Interviewer: The nanobody covers a short helix, neighboring strands and loops on a lipocalin-like domain-containing protein from Flavobacteriales.

The target sequence is: MKNLWISSLLFFLIMSCSNNPEAFIPLINGYWEIDQVTLSDGSKREYTYSDTIDYFSVSDSLTGFRKKMKPSFDGTYTTSDDAEQLTLKVENDSLNVYYTTPYAKWKETVLMATEDELLIVNEQNVRYLYKRFQPIVVEK

The starting nanobody, our first template, is: QLQLVESGGGLVQAGGSLRLSCTASGSTFRMGWFRQGPGKEREFVAVIYVGSGRKYYVDSVKGRFTISRDNAKNTLYLQMNSLKSEDTAVYYCAASISKLLGYGYWGKGTRVTVSS

How do they meet?

Designer: The nanobody's framework lies over the target's helix around P26 and L27, while its loops reach the target's Y55, S57 and D60. Numbering is sequential along each chain and follows no antibody scheme. All structures and binding effects here are computed rather than measured.

Interviewer: What does V47->W/K99->F/Y103->F do?

Designer: Binder V47 rests on target P26, Y103 hydrogen-bonds to that proline's backbone, and K99's backbone bonds to target N29 and S57. The variant is predicted to weaken binding greatly. No reliable pose emerges, but tryptophan may crowd the helix, and phenylalanine lacks Y103's bonding hydroxyl.

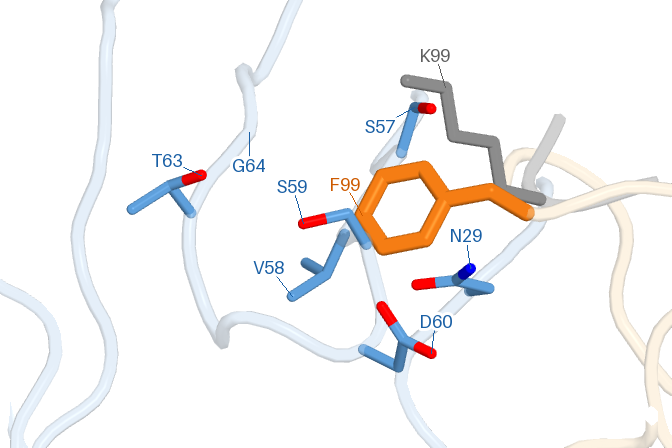
K99->F is overlaid on the template's pose near target N29, S57 and S59, with the old side chain gray, the new orange and target residues blue. In every panel, a dashed line is a polar contact in that particular model; some don't hold up in repeat predictions, and the text doesn't count them.

Interviewer: And Y49->P/L100->D/Y103->L?

Designer: Besides Y103, this replaces Y49, which leans on target D60, and L100, which touches target Y55 and bonds to it through the backbone. Predicted binding weakens sharply, leaving the new contacts uncertain. Proline may distort the binder's strand, and leucine cannot supply Y103's hydrogen bond.

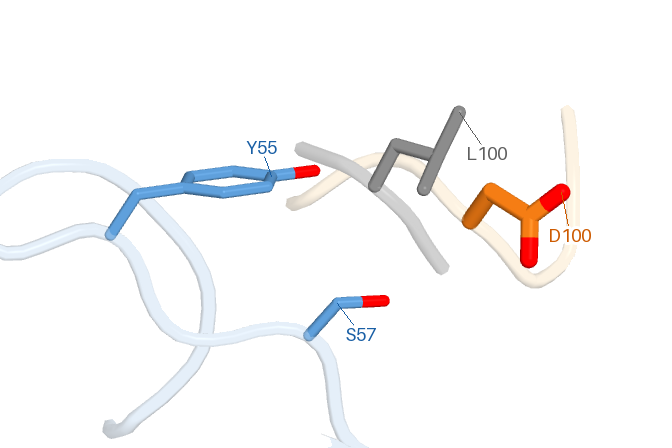
L100->D is overlaid on the template's pose beside target Y55 and S57.

Interviewer: What about R30->F/Y56->R/Y103->V?

Designer: Binder R30, like Y103, bonds to target P26's backbone, while Y56 covers target E22, I25 and P26. The combination is predicted to weaken binding severely. Its placement is unresolved, but it plausibly costs both hydrogen bonding and aromatic cover at the helix.

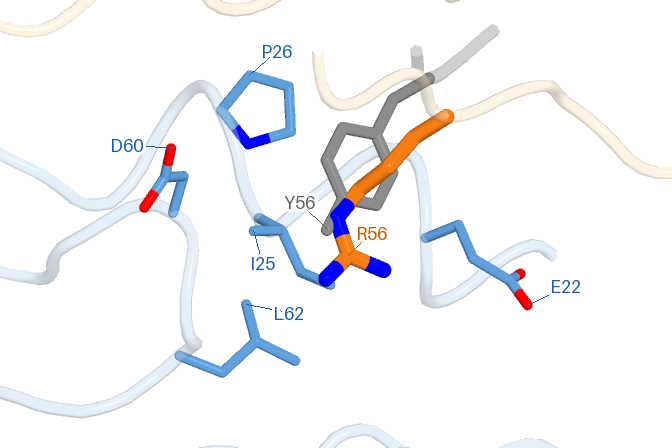
Y56->R appears with target E22, I25 and P26.

Interviewer: How does R30->Q/S98->Y/K99->P fare?

Designer: R30 holds the target's P26 backbone, S98 has no steady partner, and K99 meets target N29, S57 and S59. Binding is predicted to weaken. Glutamine may fall short of arginine's reach, though without a dependable pose no single mutation can be blamed.

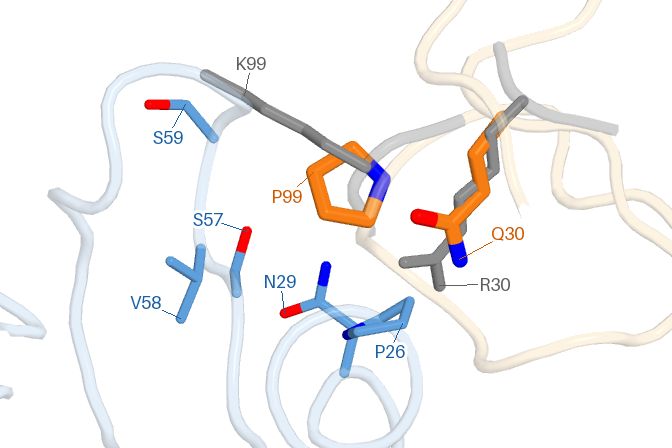
K99->P and R30->Q appear with target P26, N29 and S57.

Interviewer: What happens with L101->T/Y103->R?

Designer: L101 only grazes target N29, G30 and Y31, whereas Y103 bonds to target P26. Modelled binding becomes far weaker, with no clear pose. Arginine can donate hydrogen bonds, but perhaps not with the geometry that tyrosine's rigid ring provides.

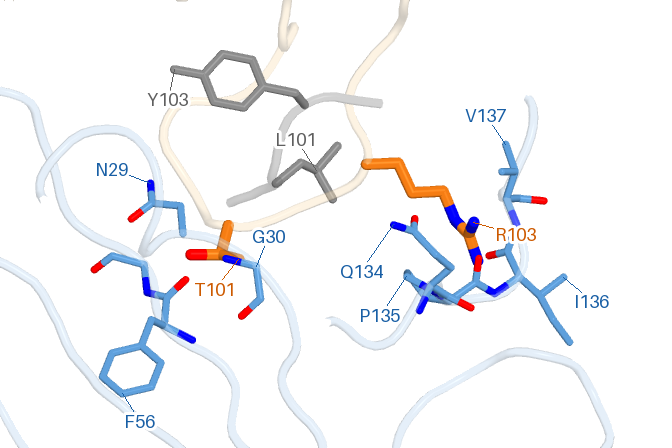
L101->T and Y103->R are overlaid on the template's pose near target N29, G30 and Q134.

Interviewer: And V47->L/L101->S?

Designer: V47 sits against target P26, and L101 skims the loop just beyond it. This pair is predicted to weaken binding greatly. The new contacts are unknown; even leucine may be too large against the proline, or serine may alter the binder's loop.

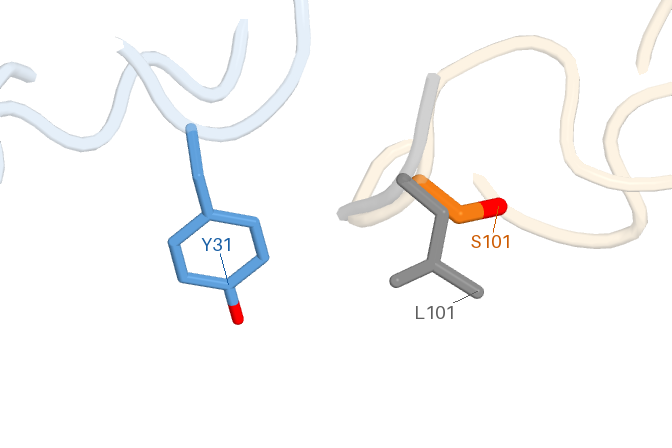
L101->S is overlaid on the template's pose beside target Y31.

Interviewer: What about K99->N/L101->N/G102->E?

Designer: K99 bonds through its backbone to target N29 and S57. L101 and G102 brush target N29 and G30, with G102 also near target R132. The variant is predicted to strengthen binding greatly and becomes the template.

N99 keeps the backbone bonds and adds a side-chain bond to target S57, while N101 just grazes target N29. E102 forms a salt bridge with target R132 and a hydrogen bond to target Q134. Elsewhere, binder F29 gains contact with target S59, and binder F34 with target E115. Polar side chains may suit this polar patch, but their contributions are not separated.

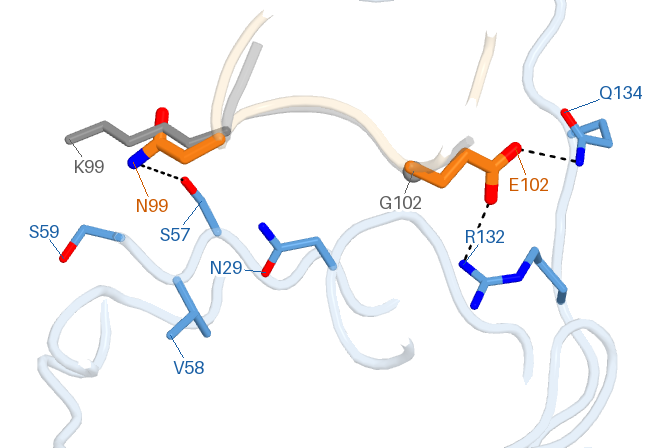
K99->N and G102->E appear with target N29, S57, R132 and Q134.

Interviewer: On that template, what does Y49->L/L100->Y do?

Designer: Y49 lies against target D60, and L100's backbone bonds to target Y55. A large weakening of binding is predicted, and the arrangement is uncertain. Leucine may cover the aspartate less well, or tyrosine may crowd the target's strand.

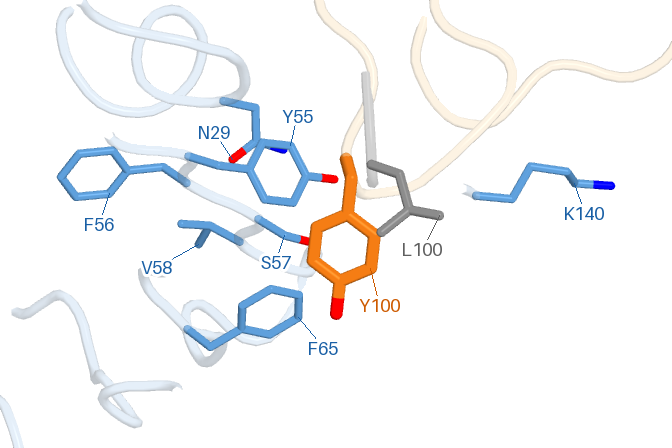
L100->Y is overlaid on the template's pose near target Y55, S57 and F65.

Interviewer: And N99->P/N101->S?

Designer: N99 bonds to target N29 and S57, while N101 hardly reaches the target. These mutations are predicted to weaken binding sharply. No trustworthy contacts explain why, though together they may reshape the binder's loop.

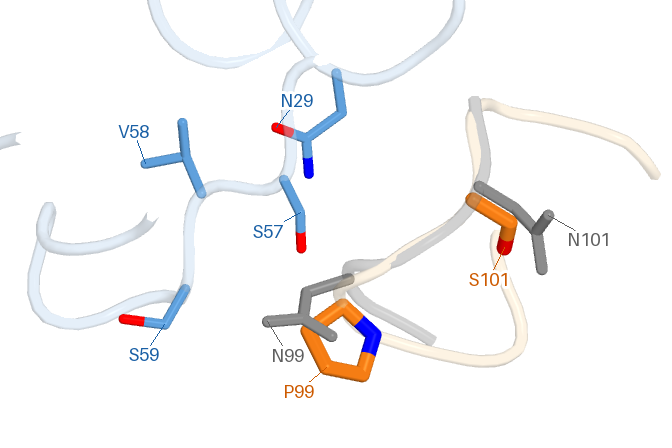
N99->P and N101->S are overlaid on the template's pose near target N29 and S57.

Interviewer: How about G51->Y/N99->H/Y103->L?

Designer: G51 brushes target D60, N99 holds target N29 and S57, and Y103 bonds to target P26. Binding is expected to weaken greatly. The pose is unsettled, but losing Y103's hydroxyl or replacing a compact glycine could each contribute.

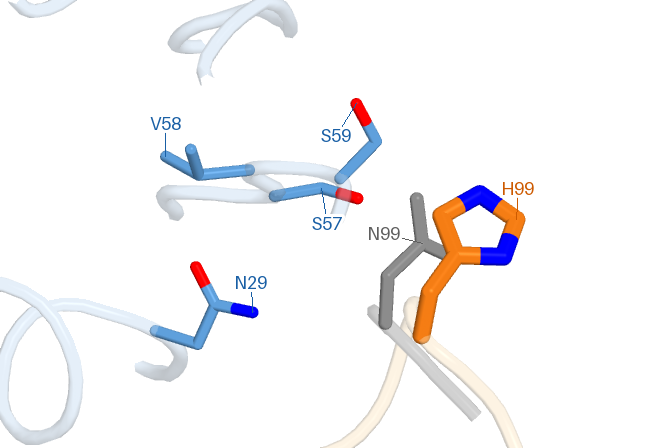
N99->H is overlaid on the template's pose near target N29, S57 and S59.

Interviewer: What comes of G51->H/S52->K/N99->H?

Designer: Alongside G51 and N99, this changes S52, which bonds to target D60 through both backbone and side chain. Predicted binding is much weaker, with no convincing placement. Although lysine complements aspartate's charge, it probably cannot reproduce serine's close hydrogen bond.

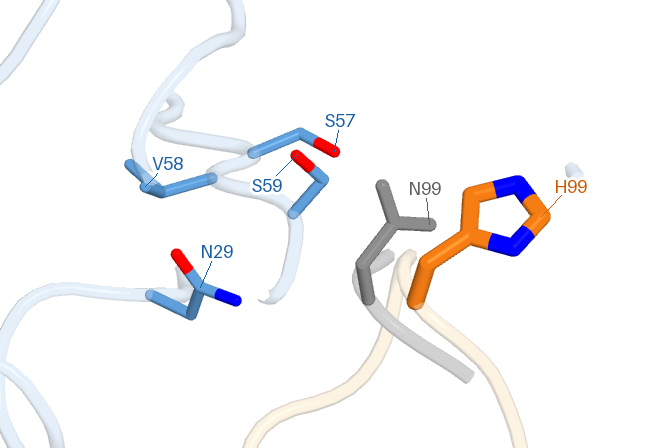
N99->H is overlaid on the template's pose beside target N29, S57 and V58.

Interviewer: And V47->E/S52->H?

Designer: V47 contacts target P26, and S52 grips target D60. The pair is predicted to weaken binding severely. New contacts cannot be assigned, but burying a charge against proline is probably costly, and histidine may not fit serine's space.

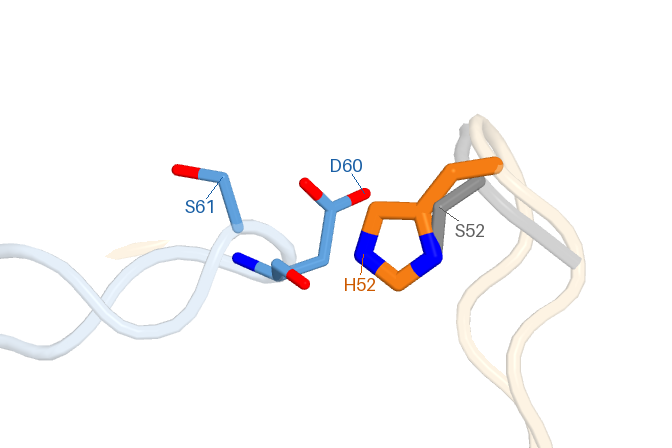
S52->H is overlaid on the template's pose near target D60 and S61.

Interviewer: What does N99->P/E102->G do?

Designer: N99 bonds to target N29 and S57, and E102 engages target R132 and Q134. This variant is predicted to strengthen binding, so it becomes the template.

P99 retains the backbone bonds, while G102 merely skims target N29 and G30. The salt bridge to target R132 disappears, as does one between binder R42 and target E115, so the contacts do not explain the gain. Proline may steady the loop, but only in some contexts: the earlier P99 variants, both predicted to bind more weakly, lack N101 and differ elsewhere too.

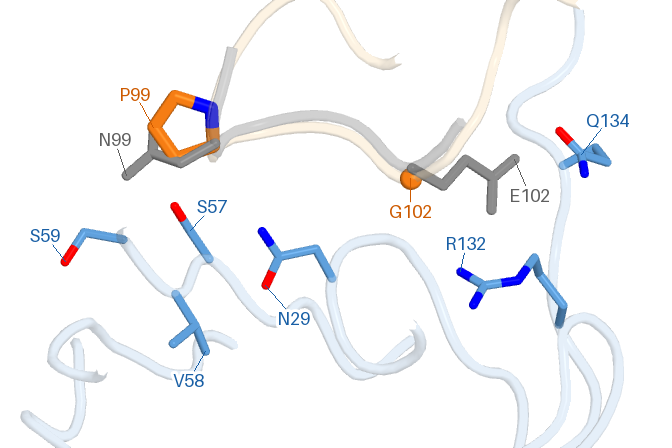
N99->P and E102->G appear with target N29, S57, R132 and Q134.

Interviewer: From there, what about S52->K/G102->N?

Designer: S52 bonds to target D60, and G102 lightly touches target N29 and G30. Computed binding weakens greatly, and no pose is secure. Losing serine's hydroxyl is a plausible cause, although the binder's loop may also need glycine's flexibility beside P99 and N101.

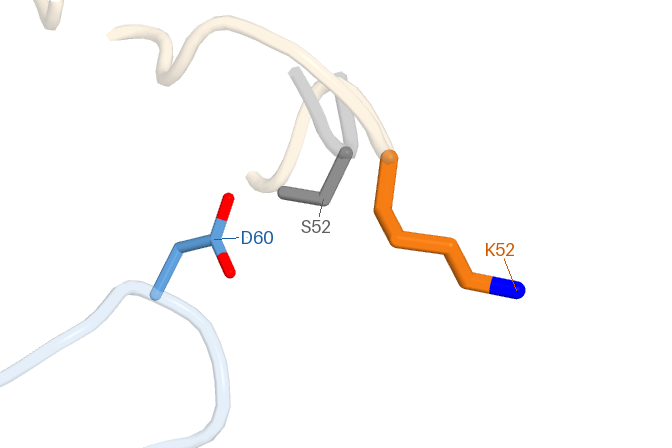
S52->K is overlaid on the template's pose beside target D60.

Interviewer: And Y49->W/L100->T?

Designer: Y49 rests on target D60, and L100's backbone pairs with target Y55. The change is predicted to weaken binding by a wide margin. Its geometry is unclear, but tryptophan may be too bulky, and branched threonine may shift the backbone.

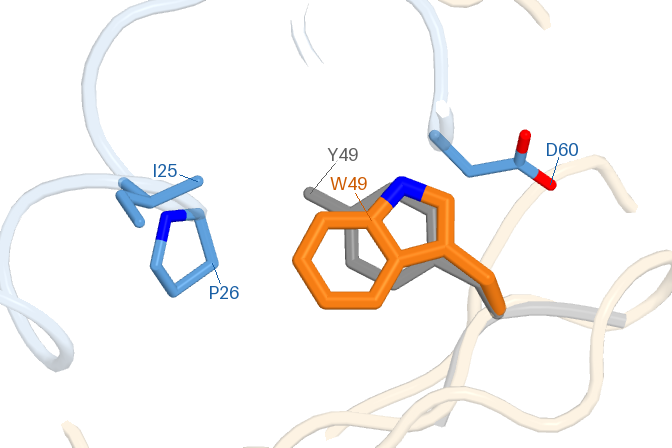
Y49->W is overlaid on the template's pose near target I25, P26 and D60.

Interviewer: Which design ranks best overall?

Designer: The one carrying K99->P/L101->N relative to the start. It is predicted to bind far more strongly than the starting nanobody, with moderate confidence in the modelled interface.

Its sequence is: QLQLVESGGGLVQAGGSLRLSCTASGSTFRMGWFRQGPGKEREFVAVIYVGSGRKYYVDSVKGRFTISRDNAKNTLYLQMNSLKSEDTAVYYCAASISPLNGYGYWGKGTRVTVSS

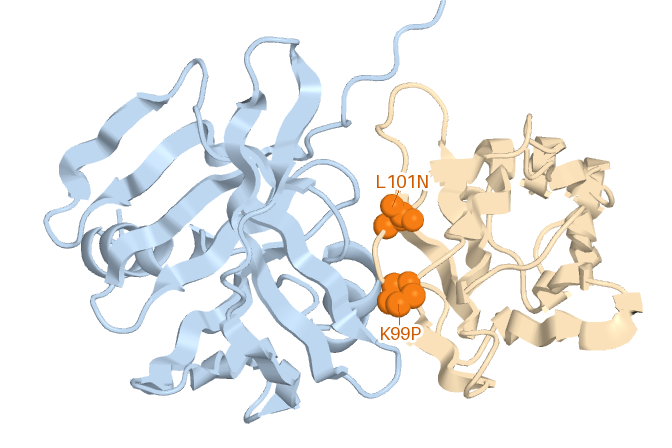
The final complex shows the target in pale blue and the binder in pale orange, with the side chains from K99->P/L101->N as orange spheres.

Interviewer: What does this target want from a binder?

Designer: The predictions favor hydrophobic and aromatic cover over the target's helix from binder F34, F44, V47 and Y56, with R30 and Y103 donating hydrogen bonds to target P26's backbone. Around target D60, they favor the binder's aromatic Y49 and small, polar S52, supported by R54. Binder positions 99 and 100 supply backbone bonds to target N29, S57 and Y55, and that loop fares best as P99, L100, N101 and G102, without a salt bridge to target R132.

They argue against bulk or charge at binder position 47, large side chains at 51 and 52, and replacing Y49, L100 or Y103. Each warning is an inference, because those mutations always come with others.